The target is Activator of HSP90 ATPase, from Chloroflexota.

Target sequence: MIPPAFDGTTRLTVQRTFPAARERVFRAWTQREALIQWFRPEGKGIIISKLEVQVGGSFCFDLADGSDTLVGTYLEIVRPEKLVFTWSSAATNNKETVVTVEFSEHGLVTQVVLTHERFSNKAMRSLHQAGWLSLLDQLDNSYLHHS

Starting minibinder: MLSREQLRRFVFLIEVLLIRLRRRDPRLRGLPPSFALVLVEDDDPEVTFRGADGRTFTRPRSEADEGFERFFRSLGPEPYREFLRVRREFRRSL

A model of the two together, with the target as the first chain:
């Protein structure tokens, strides 16, 4: 139940399909052990100080070099097909944004559709577009590829 | 010009094709595992894809098909024939 983006904000949607079972892809987004392996913004590792994967629960990822902290709250969890969470960091100028990740299984592959919305401007959106493309490569190459 | 939903469907079919090709041909396993499609708004005149070297690129939405065709042709005659078949079947479903 995310409101439309007629508040002067902008959004992006990324579609990417992975050769892995949906449950495995979903666990990669919700398990500490998986996240520390693949979720490496700008190639940097994270330190997970909080990960409460439940509606109303929070996450807090500190970039290992100390340059940023990513925080959010889970708004919706429909295992294994949907995650909705808030997202803020220095890269969002500490303003709250919203990420929706939808997982659809089609035979032996899983389609992921990620929508990130409520960016304050196009430059912020473009920065996160580049970041998500790189992160989704790392999900495939660094984690899911090692079956 | 394809609608947002039509483009997403076409890209999904292309992603599946690439996954199958990489499974069959070990020489293709060093390529990016799939394409990523980025859409900003329904009327966005541009689309962003990953290229054969794993780097991203942006093209006018009306030229997206040409980029995919060039990519699959570079993989060899069999991948190219399969791309043309997938595209033909997709176009029939429009």

No experiment stands behind these structures or binding outcomes; all are predictions.

Problem: Binder S34 hydrogen-bonds to target R16 and T17, while binder R50 forms a salt bridge with target D137. Do S34→Q and R50→Y improve on the starting design?

Solution: No, predicted binding declines, so the start remains the working design. The glutamine finds no steady partner, and the tyrosine rests against target L133. The lost polar contacts probably matter, though neither edit can be blamed alone.

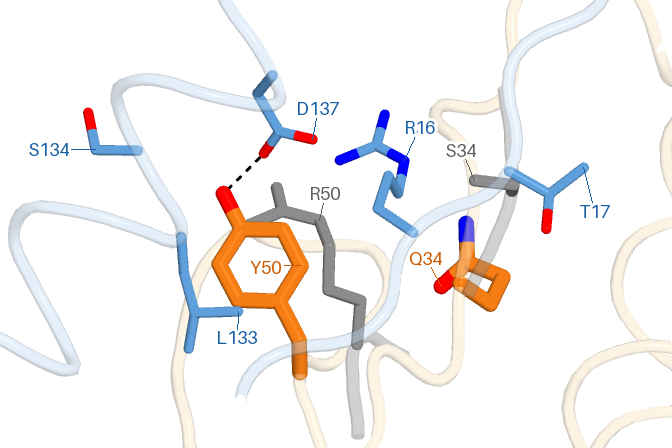
S34→Q and R50→Y, with old side chains gray, new ones orange, and target R16, T17, L133 and D137 blue. Here and below, any dashes link polar atoms that lie close in one sampled model; the discussion ignores those that don't recur across predictions.

Problem: F12, on the binder's first helix, nestles against target T17, H106, V109 and Q111. How does F12→Q, with S34→Y replacing the serine bonded to target R16 and T17, affect the favorability of binding?

Solution: It drops sharply in the prediction. The glutamine retains only target H106 and Q111, while the tyrosine meets target R16 and hydrogen-bonds to D137. Losing the broad aromatic contact is a plausible cause, but both edits may contribute.

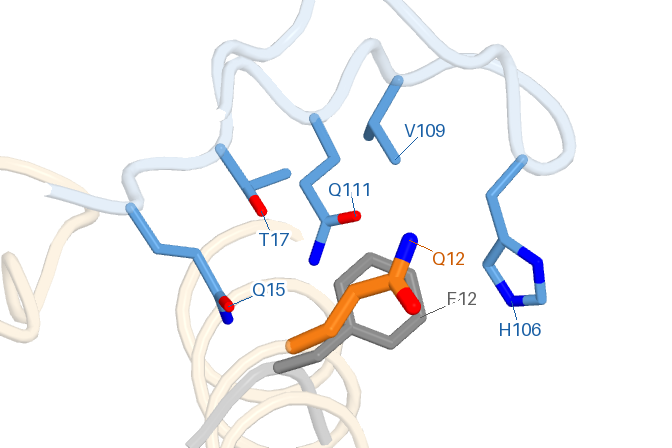
F12→Q beside target T17, H106, V109 and Q111.

Problem: On the same helix, I19 touches target T17, P19 and V109. Which binds more strongly, the I19→W variant or the working design?

Solution: The working design is predicted to be stronger. Tryptophan loses target T17, and binder F12 loses target V109, suggesting that the bulkier ring disturbs the helix's fit.

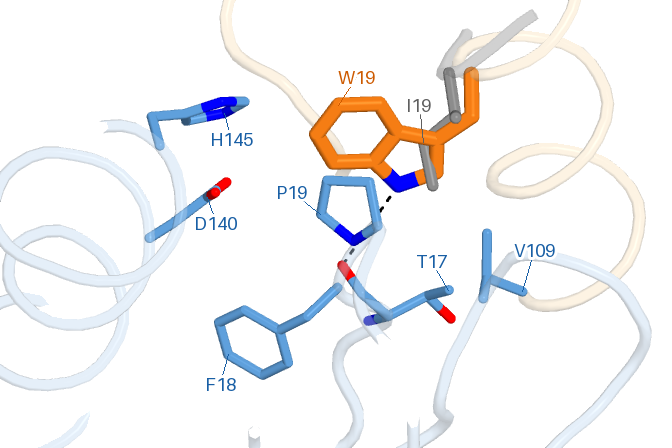
I19→W near target T17, F18, P19 and V109.

Problem: The binder's helical E15 lies against target R16 and hydrogen-bonds to target Q15 and T17, including T17's backbone. Does E15→H improve binding?

Solution: No, predicted binding is far weaker. The variant cannot be placed reliably on the target, so its contacts are unknown. Histidine may be unable to reproduce the carboxylate's hydrogen bonds.

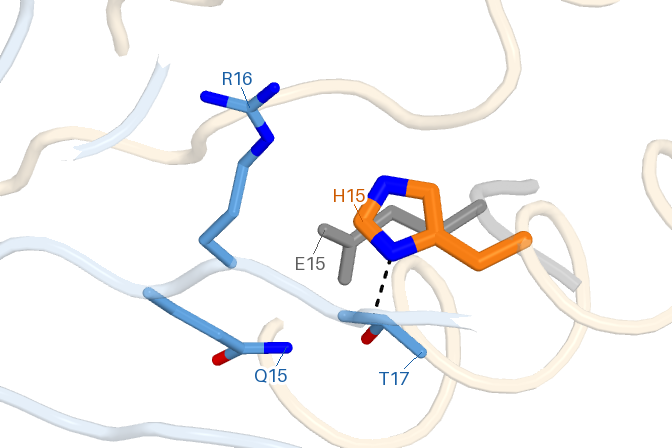
E15→H with target Q15, R16 and T17.

Problem: I19→E puts a charge where the binder meets target T17, P19 and V109. Does binding become more or less favorable?

Solution: Much less, as computed. Glutamate still reaches target P19 and V109 but loses T17, and binder F12 loses target T17 and V109. This largely nonpolar patch probably offers little compensation for stripping water from a charge.

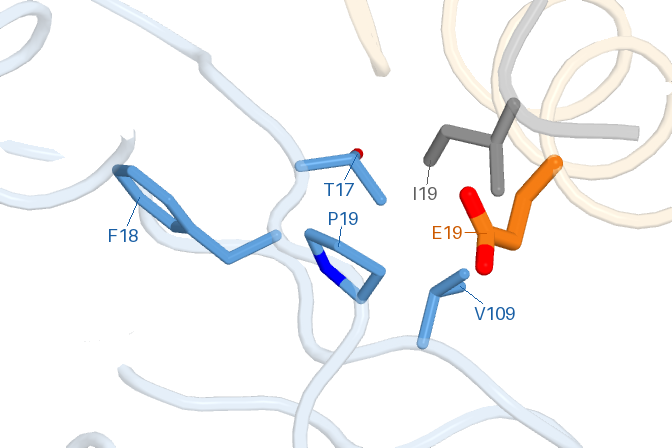
I19→E near target T17, F18, P19 and V109.

Problem: A36, on the binder's first strand, only grazes target V14, Q15, R16 and L133; E41, in the following loop, brushes target T10 and R11. How does A36→S with E41→D rank against the working design?

Solution: The variant is predicted to be stronger and becomes the working design. The serine hydrogen-bonds to target R16. The aspartate hydrogen-bonds to target T10 and the R11 backbone, and forms a salt bridge with target R125. Together they seem to secure the strand, though their separate shares are unknown.

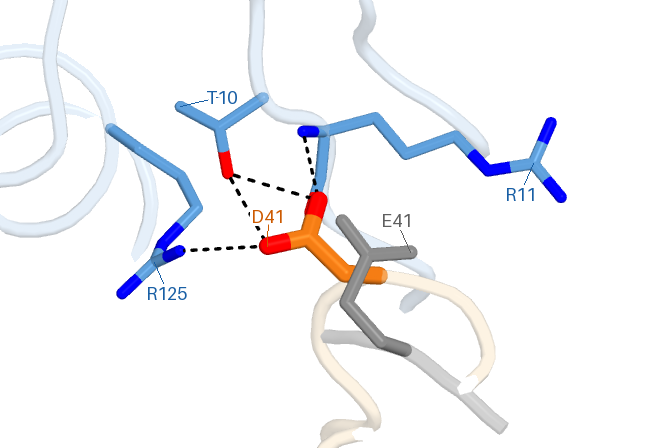
E41→D among target T10, R11 and R125.

Problem: Along that strand, L39 pairs backbone to backbone with target T13, and V40 touches target R125. Do L39→P and V40→T improve binding?

Solution: No, modelled binding declines steeply. The binder shifts, its strand loses backbone bonds to target T13 and Q15, and the threonine has no lasting contact. Proline lacks the backbone NH used in strand pairing, making it the likelier cause.

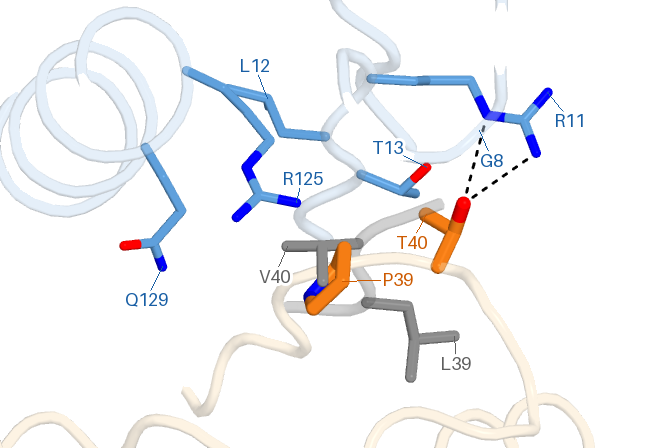
L39→P and V40→T near target R11, L12, T13 and R125.

Problem: R50, on the binder's second strand, now touches target L133 as well as pairing with target D137. How does R50→L affect the favorability of binding?

Solution: It is predicted to go down. Leucine still touches target D137 but cannot form the salt bridge, which suggests that charge matters here beyond simple contact.

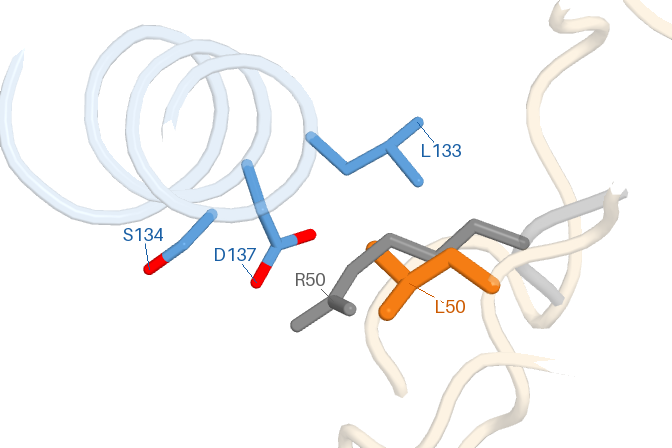
R50→L beside target L133, S134 and D137.

Problem: Now V40→T comes alone, replacing the valine against target R125. Which is stronger, variant or working design?

Solution: The variant has stronger predicted binding, and the edit is kept. Threonine touches both target L12 and R125; elsewhere, binder R22 gains a salt bridge to target D140, and binder S34 a hydrogen bond to target D137. A polar side chain with valine's shape may suit this mixed surface. This also points to proline as the cause of the earlier decline.

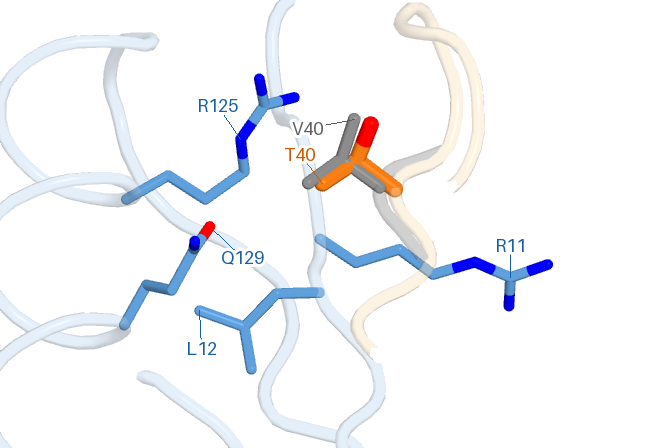
V40→T among target R11, L12, R125 and Q129.

Problem: F12→Q removes the ring against target T17, H106, V109 and Q111, while L39→I reshapes the side chain against target T13. Is binding improved?

Solution: No, it is predicted to be far weaker. Glutamine contacts only target H106, albeit with a hydrogen bond. Isoleucine keeps the backbone bond to target T13 but loses the packing. A new hydrogen bond apparently cannot repay the surface these edits give up.

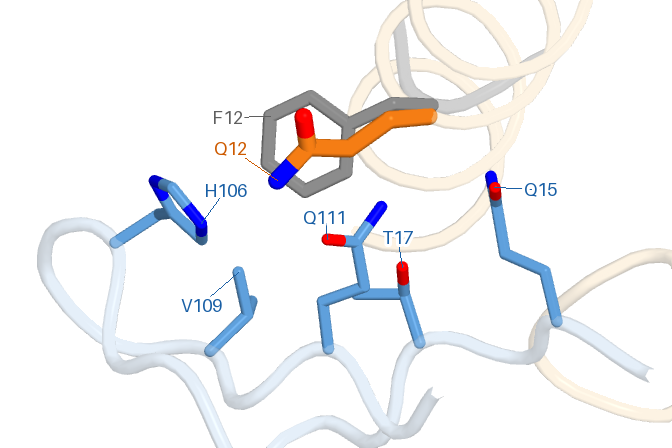
F12→Q with target Q15, T17, H106, V109 and Q111.

Problem: Binder E15 engages target Q15, R16 and T17, and binder L39 lies along target T13. What do E15→Q and L39→A do to the favorability of binding?

Solution: It is computed to be about the same, and neither edit is kept. Glutamine hydrogen-bonds to target T17 and the target Q15 backbone, while alanine preserves the backbone bond to target T13. Binder position 39 seems to work mainly through its backbone.

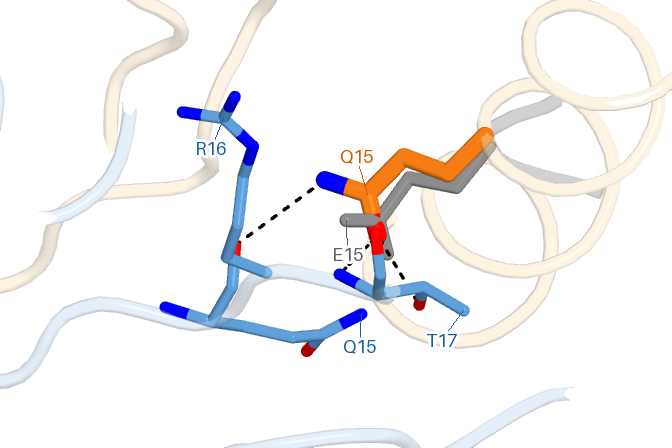
E15→Q beside target Q15, R16 and T17.

Problem: F12→M puts a flexible hydrophobic chain in place of the ring touching target T17, H106, V109 and Q111. How does it rank against the working design?

Solution: The working design is predicted to bind far more strongly. Methionine loses only target V109, a small change for so large a decline, so the ring's flat, rigid shape probably matters too.

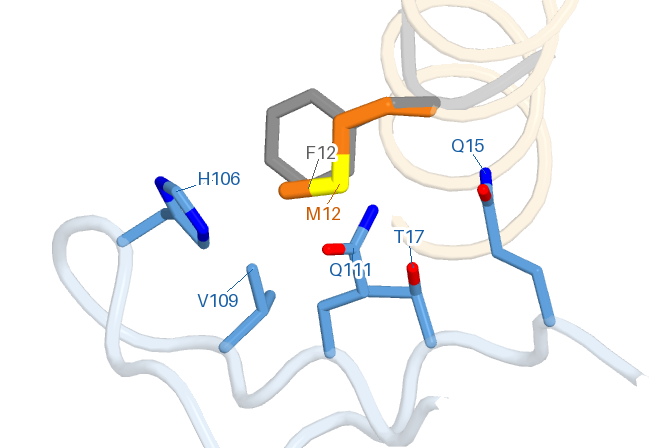
F12→M among target T17, H106, V109 and Q111.

Problem: E15→Q alone neutralizes the side chain facing target Q15, R16 and T17. Does binding improve?

Solution: No, predicted binding declines. Glutamine bonds as it did before, but binder F12, R22 and P32 lose target V109, D140 and N141, respectively. A negative charge near target R16 may help seat the helix. The contacts do not clearly explain why adding L39→A masks this cost.

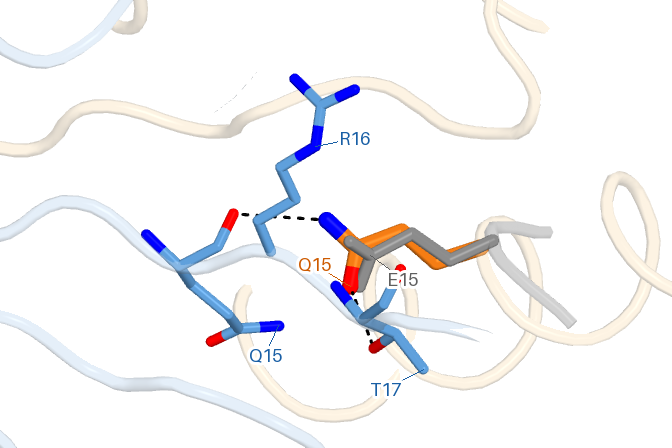
E15→Q with target Q15, R16 and T17.

Problem: E15→D shortens the acid facing target Q15, R16 and T17, and R22→V replaces the helix's partner for target D140. How is the favorability of binding affected?

Solution: It falls in the prediction. Aspartate reaches only target T17, and valine makes no stable contact. Shorter reach, the missing salt bridge, or both could be responsible.

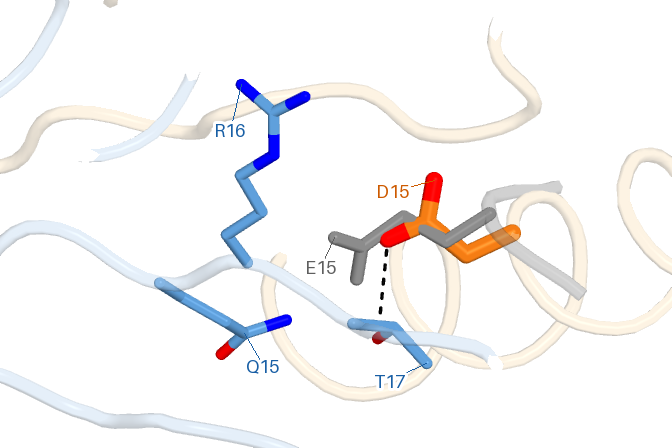
E15→D beside target Q15, R16 and T17.

Problem: Binder loop residue L31 has no consistent target contact, and F35, on the first strand, just skims target R16. Which ranks higher, the working design or L31→S with F35→I?

Solution: The variant is predicted to bind more strongly, and both edits are kept. The serine remains without a target partner, and the isoleucine only brushes target Q15 and R16. Binder S36 and R50 gain packing against target R16 and D137, respectively, hinting at an indirect effect that the edited residues' own contacts do not explain.

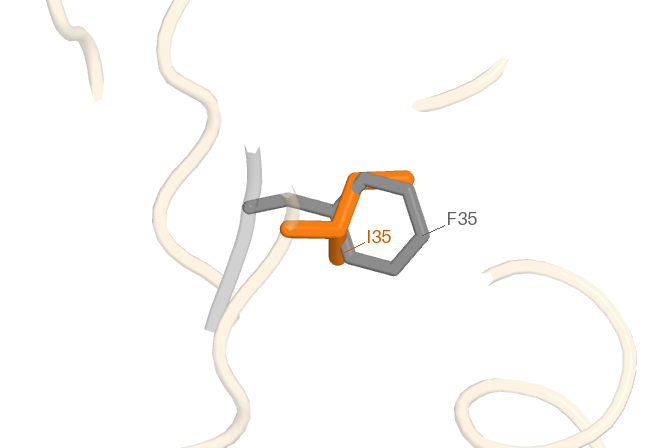
F35→I, with no target residue close enough to draw.

Problem: The binder's helical R8 makes a backbone hydrogen bond to target Q15, and its L39 pairs with and leans on target T13. Do R8→E and L39→M improve binding?

Solution: No, predicted binding is on a par, and the working design stands. All those contacts persist, probably because backbone bonds tolerate these side chains and methionine packs much as leucine does.

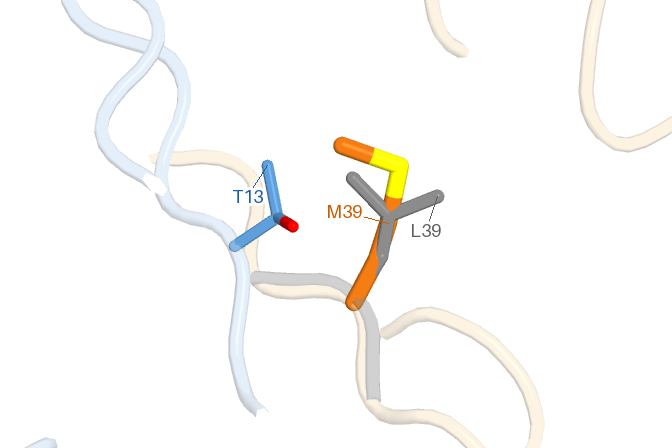
L39→M beside target T13.

The best design overall carries L31→S, F35→I, A36→S, V40→T and E41→D. It is predicted to bind far better than the start, with a confidently modelled interface.

Final sequence: MLSREQLRRFVFLIEVLLIRLRRRDPRLRGSPPSISLVLTDDDDPEVTFRGADGRTFTRPRSEADEGFERFFRSLGPEPYREFLRVRREFRRSL

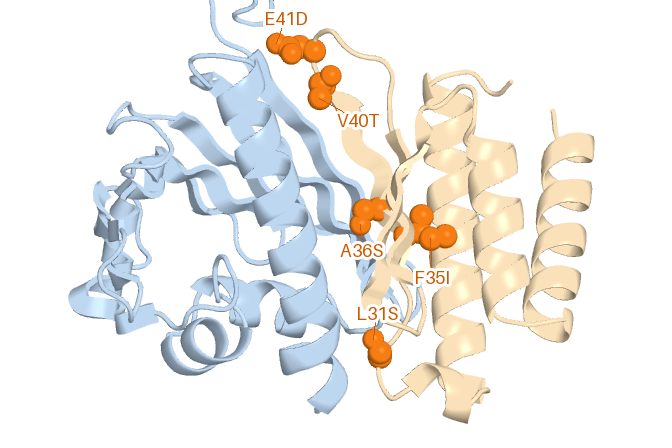
The final complex, with the target pale blue, the binder pale orange and the side chains that differ from the start as orange spheres.

What, then, does this target want? On the binder's helix, the predictions favor aromatic F12 against target T17, H106, V109 and Q111, a full-length acid at E15 to reach target R16 and T17, and compact, hydrophobic I19 by target P19 and V109.

Along the binder's first strand, they favor intact backbone pairing from L37 and L39 to target Q15 and T13, with some freedom in the side chain at 39. The best design adds small polar residues, S36, T40 and D41, facing target R16 and R125. Complementary charges complete the interface: binder D41, D42 and D43 meet target R125, while binder R50 and R22 meet target D137 and D140.

In the binder, the predictions argue against proline in the paired strand, losing the ring at 12, replacing the glutamate at 15, adding bulk or negative charge at 19, and removing the positive charge at 50.